Student: Here are the two chains, each numbered from its first residue.
Target, an isochorismatase from Bacillaceae, possibly one domain of it: MTRTALLIIDVQNGMFKRGSSVCNDAKLLYNLKKVTASAKSEGMPIFYIQHETKGKQLNRNSIEWQIHPFFKVEKDDEVIHKTTPDSFHQTNLEQKLRDRQIQHLVISGIQTEVCVDTTCRSAFSKGFSIDLILDAHSTWSSPDLSAHKIIQHHNRTLGWFTNLLSTDGFVERLK
Starting binder, a 66-residue minibinder: MDEYLEILREIYIEDNDTEEELVYLLKIIYKIRGEELDEELINEIIEFYKSRGIDVEKYREELKKQ
How does the starting design sit on the target?

Tutor: In the model, two binder helices and the loop after them do the work. On helix 1, binder Tyr4 hydrogen-bonds to target Asp25 and rests on Ala26 and Leu29. Ile7, Glu10, Ile11 and Glu14 gather around target Tyr30, with Glu14 also hydrogen-bonding to it, while Leu8 and Ile11 touch target Phe70. On helix 2, Leu25 and Ile29 also cover Phe70, and Ile28 and Ile32 lie against Pro69. Arg33 pairs with Asp25, and Glu35, in the loop, pairs with target Arg18. So there is a greasy middle with charged partners around it. Keep in mind that nothing here is measured: the structures are computed, and the effect of each swap is inferred from how a structure prediction model rates the interface.

Student: Start with I11V, on helix 1, where Ile11 touches target Tyr30, Lys33 and Phe70. Does it strengthen or weaken the complex?

Tutor: It weakens it, by prediction, and plainly, so the starting design stays the running best. Val11 keeps Lys33 and Phe70 but loses Tyr30. Nearby, Glu14 loses its hydrogen bond and contact with Tyr30, and Leu25 leaves Phe70. New contacts appear, including salt bridges from binder Asp15 to Lys33 and Asp17 to Lys72, yet they don't make up the difference. A likely reason is size: valine is one carbon shorter and fills less of the greasy middle.

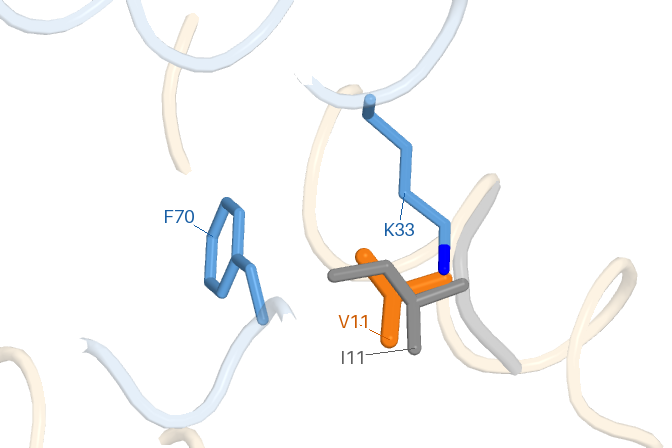
I11V near target Lys33 and Phe70, with the old side chain gray, the new one orange, the target's residues blue, and the old binder laid onto the new pose. Only one of the repeated predictions is pictured each time, with dashes for its possible hydrogen bonds; the text follows the consensus of the predictions, so the two can differ.

Student: Next, Y4R/E14I, both on helix 1. Tyr4 holds Asp25, Ala26 and Leu29; Glu14 holds Tyr30. Would this variant outcompete the running best?

Tutor: No, the prediction is that it loses by a wide margin, and the running best stands. The model no longer places either new side chain with confidence, so there are no new contacts to read. Arginine could in principle pair with Asp25, but it lacks tyrosine's aromatic ring for Ala26 and Leu29, and isoleucine cannot hydrogen-bond to Tyr30 through its side chain. Those are plausible causes, but with two swaps at once, neither can be singled out.

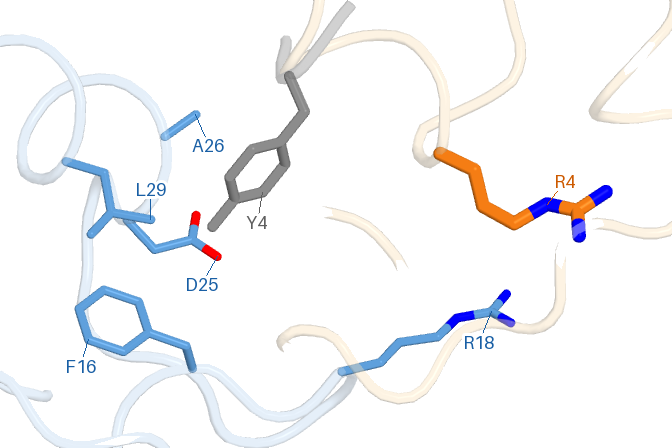
Y4R near target Phe16, Arg18, Asp25, Ala26 and Leu29, with the variant laid onto the earlier design's pose.

Student: What's the binding verdict on Y4M/I32G? That changes Tyr4 again, plus Ile32 on helix 2, which touches target Asn13 and Pro69.

Tutor: Unfavorable: much weaker predicted binding, and the running best is unchanged. Met4 still reaches Leu29 and now touches Phe70, but the hydrogen bond to Asp25 is gone, along with contact to Ala26. Gly32 has only marginal contact with Asn13, Lys17 and Ile63. Farther along helix 1, Ile11 and Glu14 both let go of Tyr30. The inference is that methionine can't replace tyrosine's polar group and glycine has no side chain to cover Pro69, though the round doesn't say which loss matters more.

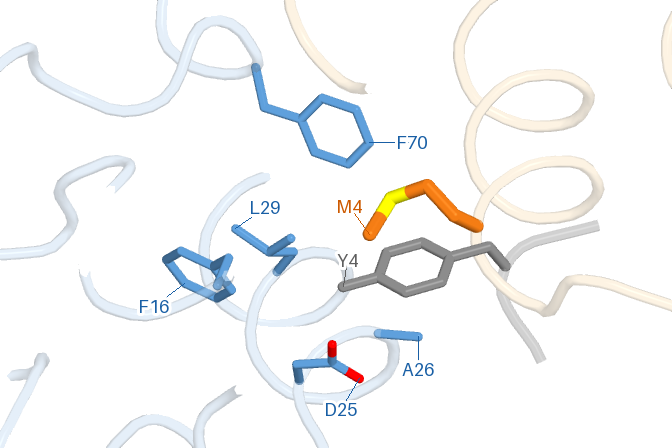
Y4M near target Phe16, Asp25, Ala26, Leu29 and Phe70.

Student: Now R33D, on helix 2. Arg33 pairs with target Asp25, its backbone hydrogen-bonds with the backbone of target Arg18, and its side chain sits close to that same arginine. Does the swap strengthen or weaken the complex?

Tutor: It weakens it, with a large predicted drop, so Arg33 stays. The aspartate has no confident position in the model. You might expect a negative charge to please Arg18, but it also removes the partner of Asp25 and puts like charge there instead. That repulsion probably outweighs any gain.

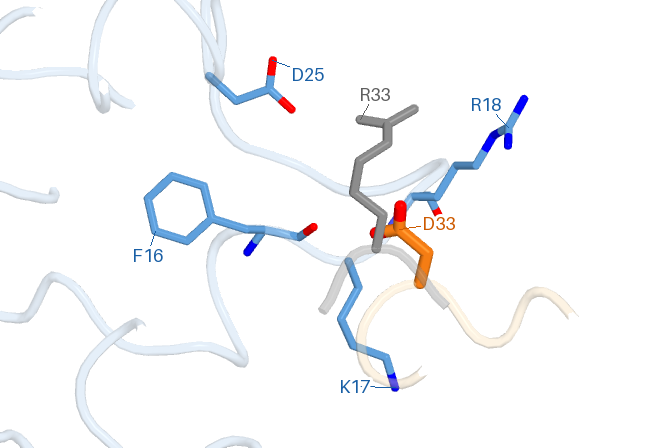
R33D near target Phe16, Lys17, Arg18 and Asp25.

Student: What about E10P? Glu10 is in the middle of helix 1 and rests on target Tyr30. Would it outcompete the running best?

Tutor: No, it is predicted to lose badly, and the running best holds. Contact with Tyr30 can't be relied on here, because the proline is not confidently placed. The probable cause lies within the binder: proline has no backbone NH to give to a helix's hydrogen bonds, so it tends to disrupt one from the middle.

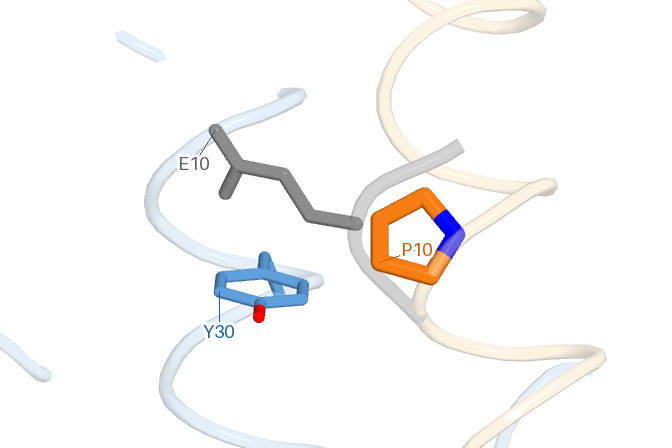
E10P near target Tyr30.

Student: Back to position 33 with R33E. Glutamate is longer than aspartate. What's the binding verdict?

Tutor: Unfavorable: predicted binding is far weaker, and Arg33 is kept. Like Asp33, Glu33 finds no dependable place. The extra length doesn't rescue it, which fits the idea that charge is the problem: either acid faces Asp25 with the same sign.

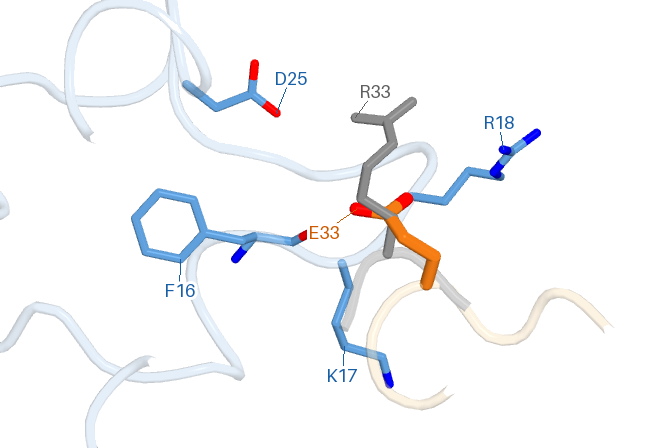
R33E near target Phe16, Lys17, Arg18 and Asp25.

Student: Then E14V, on its own this time. Glu14 hydrogen-bonds to target Tyr30 and rests on it. Does losing the charge strengthen or weaken the complex?

Tutor: It weakens it, plainly though not drastically, according to the prediction. The running best stays put. Val14 gives up Tyr30 and only grazes target Ala37. Ile11 also leaves Tyr30, and Leu25 leaves Phe70. Asp15 and Asp17 gain the same lysine salt bridges seen with I11V, again without compensating. Valine is shorter and nonpolar, so it likely can't do glutamate's job beside Tyr30.

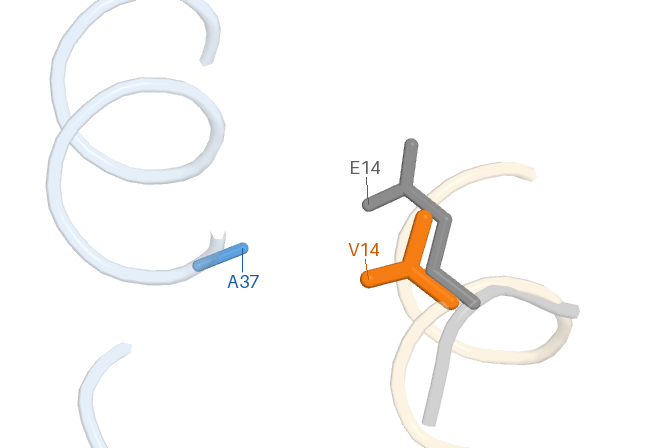
E14V near target Ala37, with the old binder laid onto the new pose.

Student: Consider Y4V/I11W, a smaller residue at one helix 1 position and a much larger one at another. Would it outcompete the running best?

Tutor: Plausibly not; it is predicted to fall far behind, and nothing is carried forward. Neither new side chain is placed confidently. Valine loses tyrosine's ring and hydroxyl, and tryptophan may be too bulky for the space Ile11 fills against Tyr30, Lys33 and Phe70. Because the two come together, the blame can't be divided.

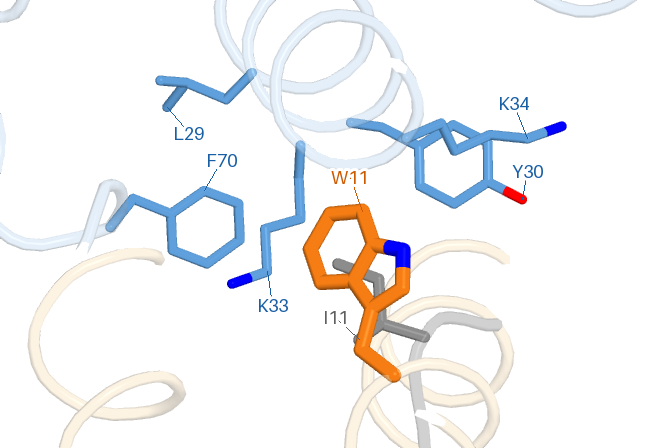
I11W near target Leu29, Tyr30, Lys33, Lys34 and Phe70.

Student: What's the verdict on I7V/I28K? Ile7 on helix 1 touches target Ala26 and Tyr30; Ile28 on helix 2 touches Pro69.

Tutor: Favorable: stronger predicted binding, by a plain margin, so both swaps join the running best. Val7 keeps Ala26 and Tyr30 and adds Phe70. Lys28 keeps Pro69, presumably through the carbon chain beneath its charge. Around them, Glu3 reaches Ala26, Asp15 pairs with Lys33, and Leu25 moves from Phe70 to Pro69. Those Glu3 and Asp15 contacts also appeared in weaker variants, so they can't explain the gain alone. Nor can we tell which swap helps.

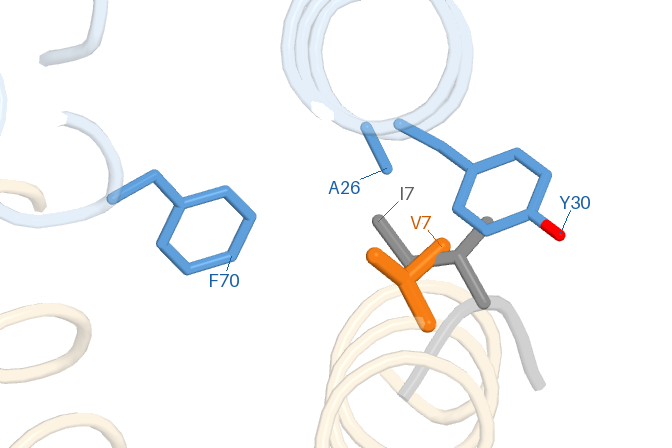
I7V near target Ala26, Tyr30 and Phe70.

Student: On that new background, try Y4M/I32W. Ile32 now touches Asn13, Phe16 and Pro69. Does the pair strengthen or weaken the complex?

Tutor: It weakens it, and the predicted loss is large; Tyr4 and Ile32 stay. Neither replacement settles into a confident position. Met4 lacks the hydroxyl that could bond to Asp25, and Trp32 may simply be too big where isoleucine fits. Again, the effects are tangled together.

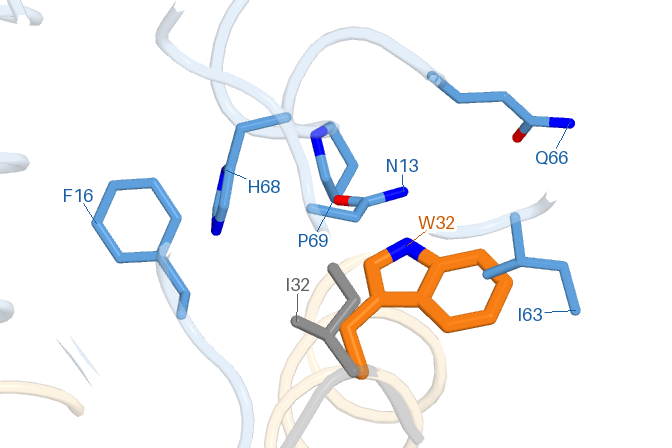
I32W near target Asn13, Phe16, Ile63, Gln66, His68 and Pro69.

Student: Position 10 again, now E10F, still facing target Tyr30. Would this variant outcompete the running best?

Tutor: Yes, plausibly it would: the prediction is plainly better, and Phe10 is carried forward. It keeps Tyr30 and adds Lys33 and Lys34. An aromatic ring offers a broad greasy face to Tyr30 and to the lysines' carbon chains, which probably helps. There are costs, since Glu14 trades its Tyr30 hydrogen bond for contact with Ala37, and Arg33 no longer rests on Arg18. But Asp15 and Asp17 now both pair with Lys72.

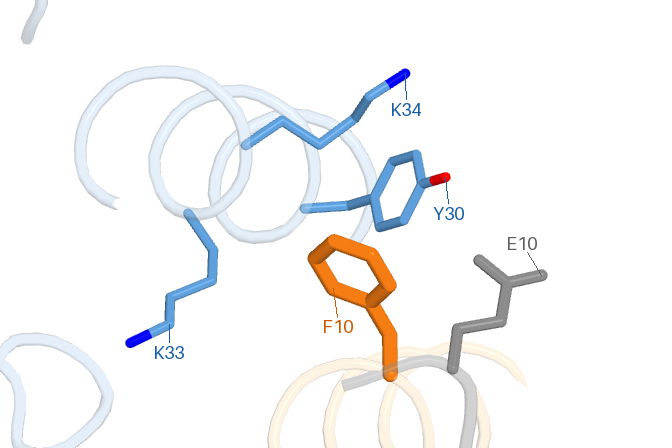
E10F near target Tyr30, Lys33 and Lys34.

Student: Next, E14D/E35D, which shortens two acids but keeps their charge. Glu14 now touches Ala37, and Glu35 pairs with target Arg18. What's the binding verdict?

Tutor: Unfavorable: predicted binding is much weaker, and both glutamates stay. Asp14 has no steady contact with the target, as might be expected of a shorter side chain. Asp35, by contrast, keeps its salt bridge and contact with Arg18, and Arg33 touches Arg18 again. The visible loss is at position 14, but it looks small for so large a drop, so the contacts don't fully explain this one.

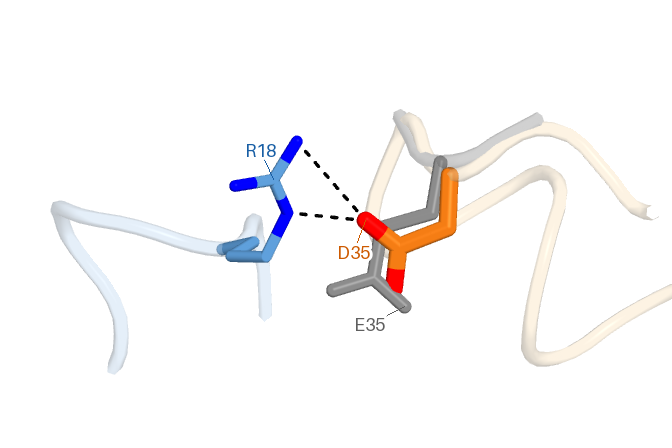
E35D near target Arg18.

Student: How about I32Y/R33Y, two neighbors on helix 2? Ile32 covers Asn13, Phe16 and Pro69, and Arg33 pairs with Asp25. Does it strengthen or weaken the complex?

Tutor: It weakens it, heavily, in the prediction, and the running best is unchanged. Neither tyrosine is placed with confidence. Tyr33 carries no positive charge to answer Asp25, which agrees with the trouble the two acids had there. Tyr32 is larger and more polar than isoleucine, but its share of the loss is unknown.

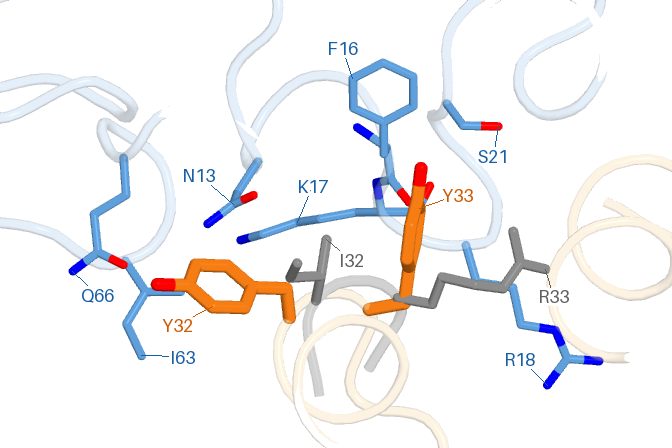
I32Y/R33Y near target Asn13, Phe16, Lys17, Arg18, Ser21, Ile63 and Gln66, with the variant laid onto the earlier design's pose.

Student: Take L8I/N16K. Leu8 on helix 1 touches target Phe70, while Asn16, in the loop between the helices, has no steady contact. Would it outcompete the running best?

Tutor: Plausibly yes; it is predicted to be plainly better, and both swaps are carried forward. Ile8 still touches Phe70, and Lys16 touches nothing steadily, just like Asn16. The change shows up next door: Tyr4 and Leu25 both now reach Phe70, while Val7 gives up Ala26. Tighter cover of Phe70 may be the reason, but the contacts don't show which swap brings it about.

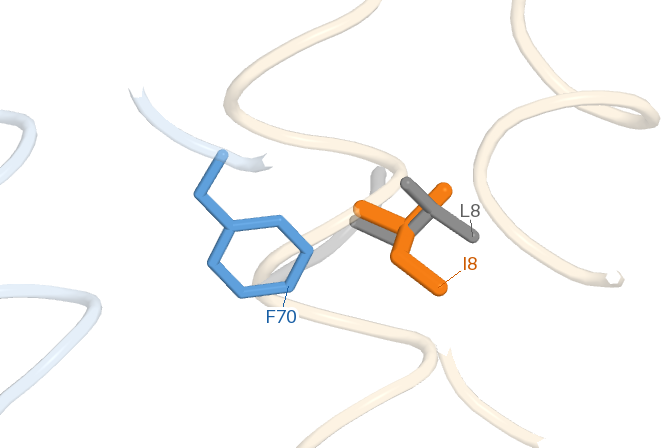
L8I near target Phe70.

Student: Now E35Y alone, in the loop after helix 2, where Glu35 pairs with target Arg18. What's the verdict?

Tutor: Unfavorable: a large predicted loss, so Glu35 stays. Tyr35 still touches Arg18 and hydrogen-bonds to it, but the salt bridge is gone. Tyr4 shifts too, dropping Asp25 and Phe70 for Phe16 and a hydrogen bond to His68, and Val7 trades Phe70 for Ala26. The likely lesson is that a neutral hydroxyl is a poor stand-in for a negative charge facing arginine.

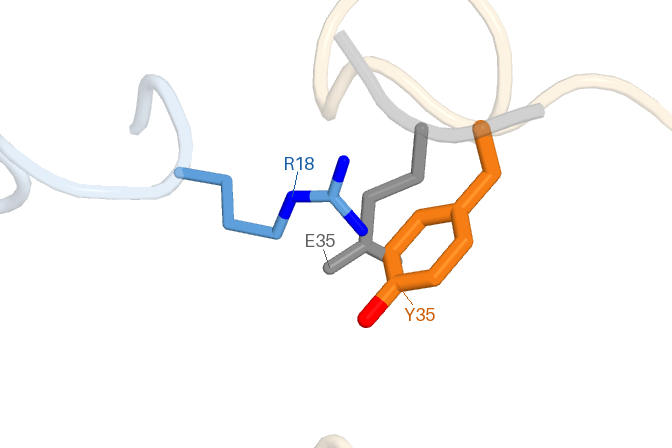
E35Y near target Arg18.

Student: And D17W/K31F? Asp17, in the loop between the helices, pairs with target Lys72; Lys31 on helix 2 sits at the edge, just grazing Ile63. Does the pair strengthen or weaken the complex?

Tutor: It weakens it, by a large predicted margin, and neither swap is kept. Phe31 does gain real contact with Ile63. But Trp17 has no steady contact, Asp15 also loses its salt bridge with Lys72, and Tyr4 leaves Phe70. Losing negative charge near Lys72 probably hurts, though the two swaps can't be separated.

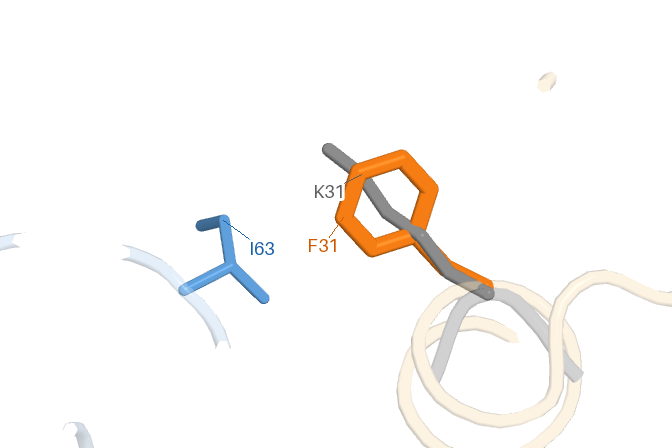
K31F near target Ile63.

Student: So which design ends up best?

Tutor: The one holding I7V/I28K, E10F and L8I/N16K, predicted to be far better than the start, with an interface the model places confidently. Whether it really binds is unknown.
Final design: MDEYLEVIRFIYIEDKDTEEELVYLLKKIYKIRGEELDEELINEIIEFYKSRGIDVEKYREELKKQ

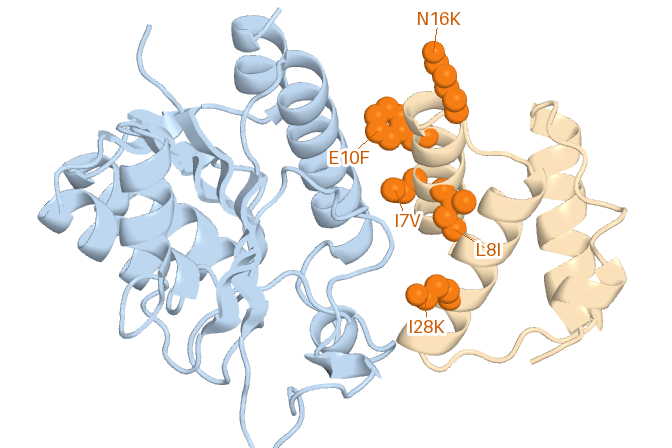
The whole final complex, with the target pale blue, the binder pale orange, and the side chains that differ from the start as orange spheres.

Student: What does this target want from a binder, then?

Tutor: The predictions favor a greasy center with matched charges around it. Target Phe70 and Pro69 want snug aliphatic cover, here from Val7, Ile8, Ile11, Leu25, Ile29 and Ile32, plus the carbon chain of Lys28. At position 11, even valine costs something. At 32, glycine, tryptophan and tyrosine all go with large losses, though always alongside another swap.

Target Tyr30, with Lys33 and Lys34, favors an aromatic at position 10, where phenylalanine does better than glutamate and proline fails. Tyr4 looks valuable for combining a ring with a hydrogen bond to Asp25; arginine, methionine and valine all lose there, but never alone.

For charge, keep arginine at 33 to face Asp25, glutamate at 35 to face Arg18, and acids at 15 and 17 near Lys33 and Lys72, with the evidence for 17 coming only from a joint swap. Glutamate also looks best at 14, where valine alone is worse.

What to avoid is an acid facing Asp25, a proline inside helix 1, and the habit of counting contacts: several weaker variants gain new ones while losing those that seem to matter more.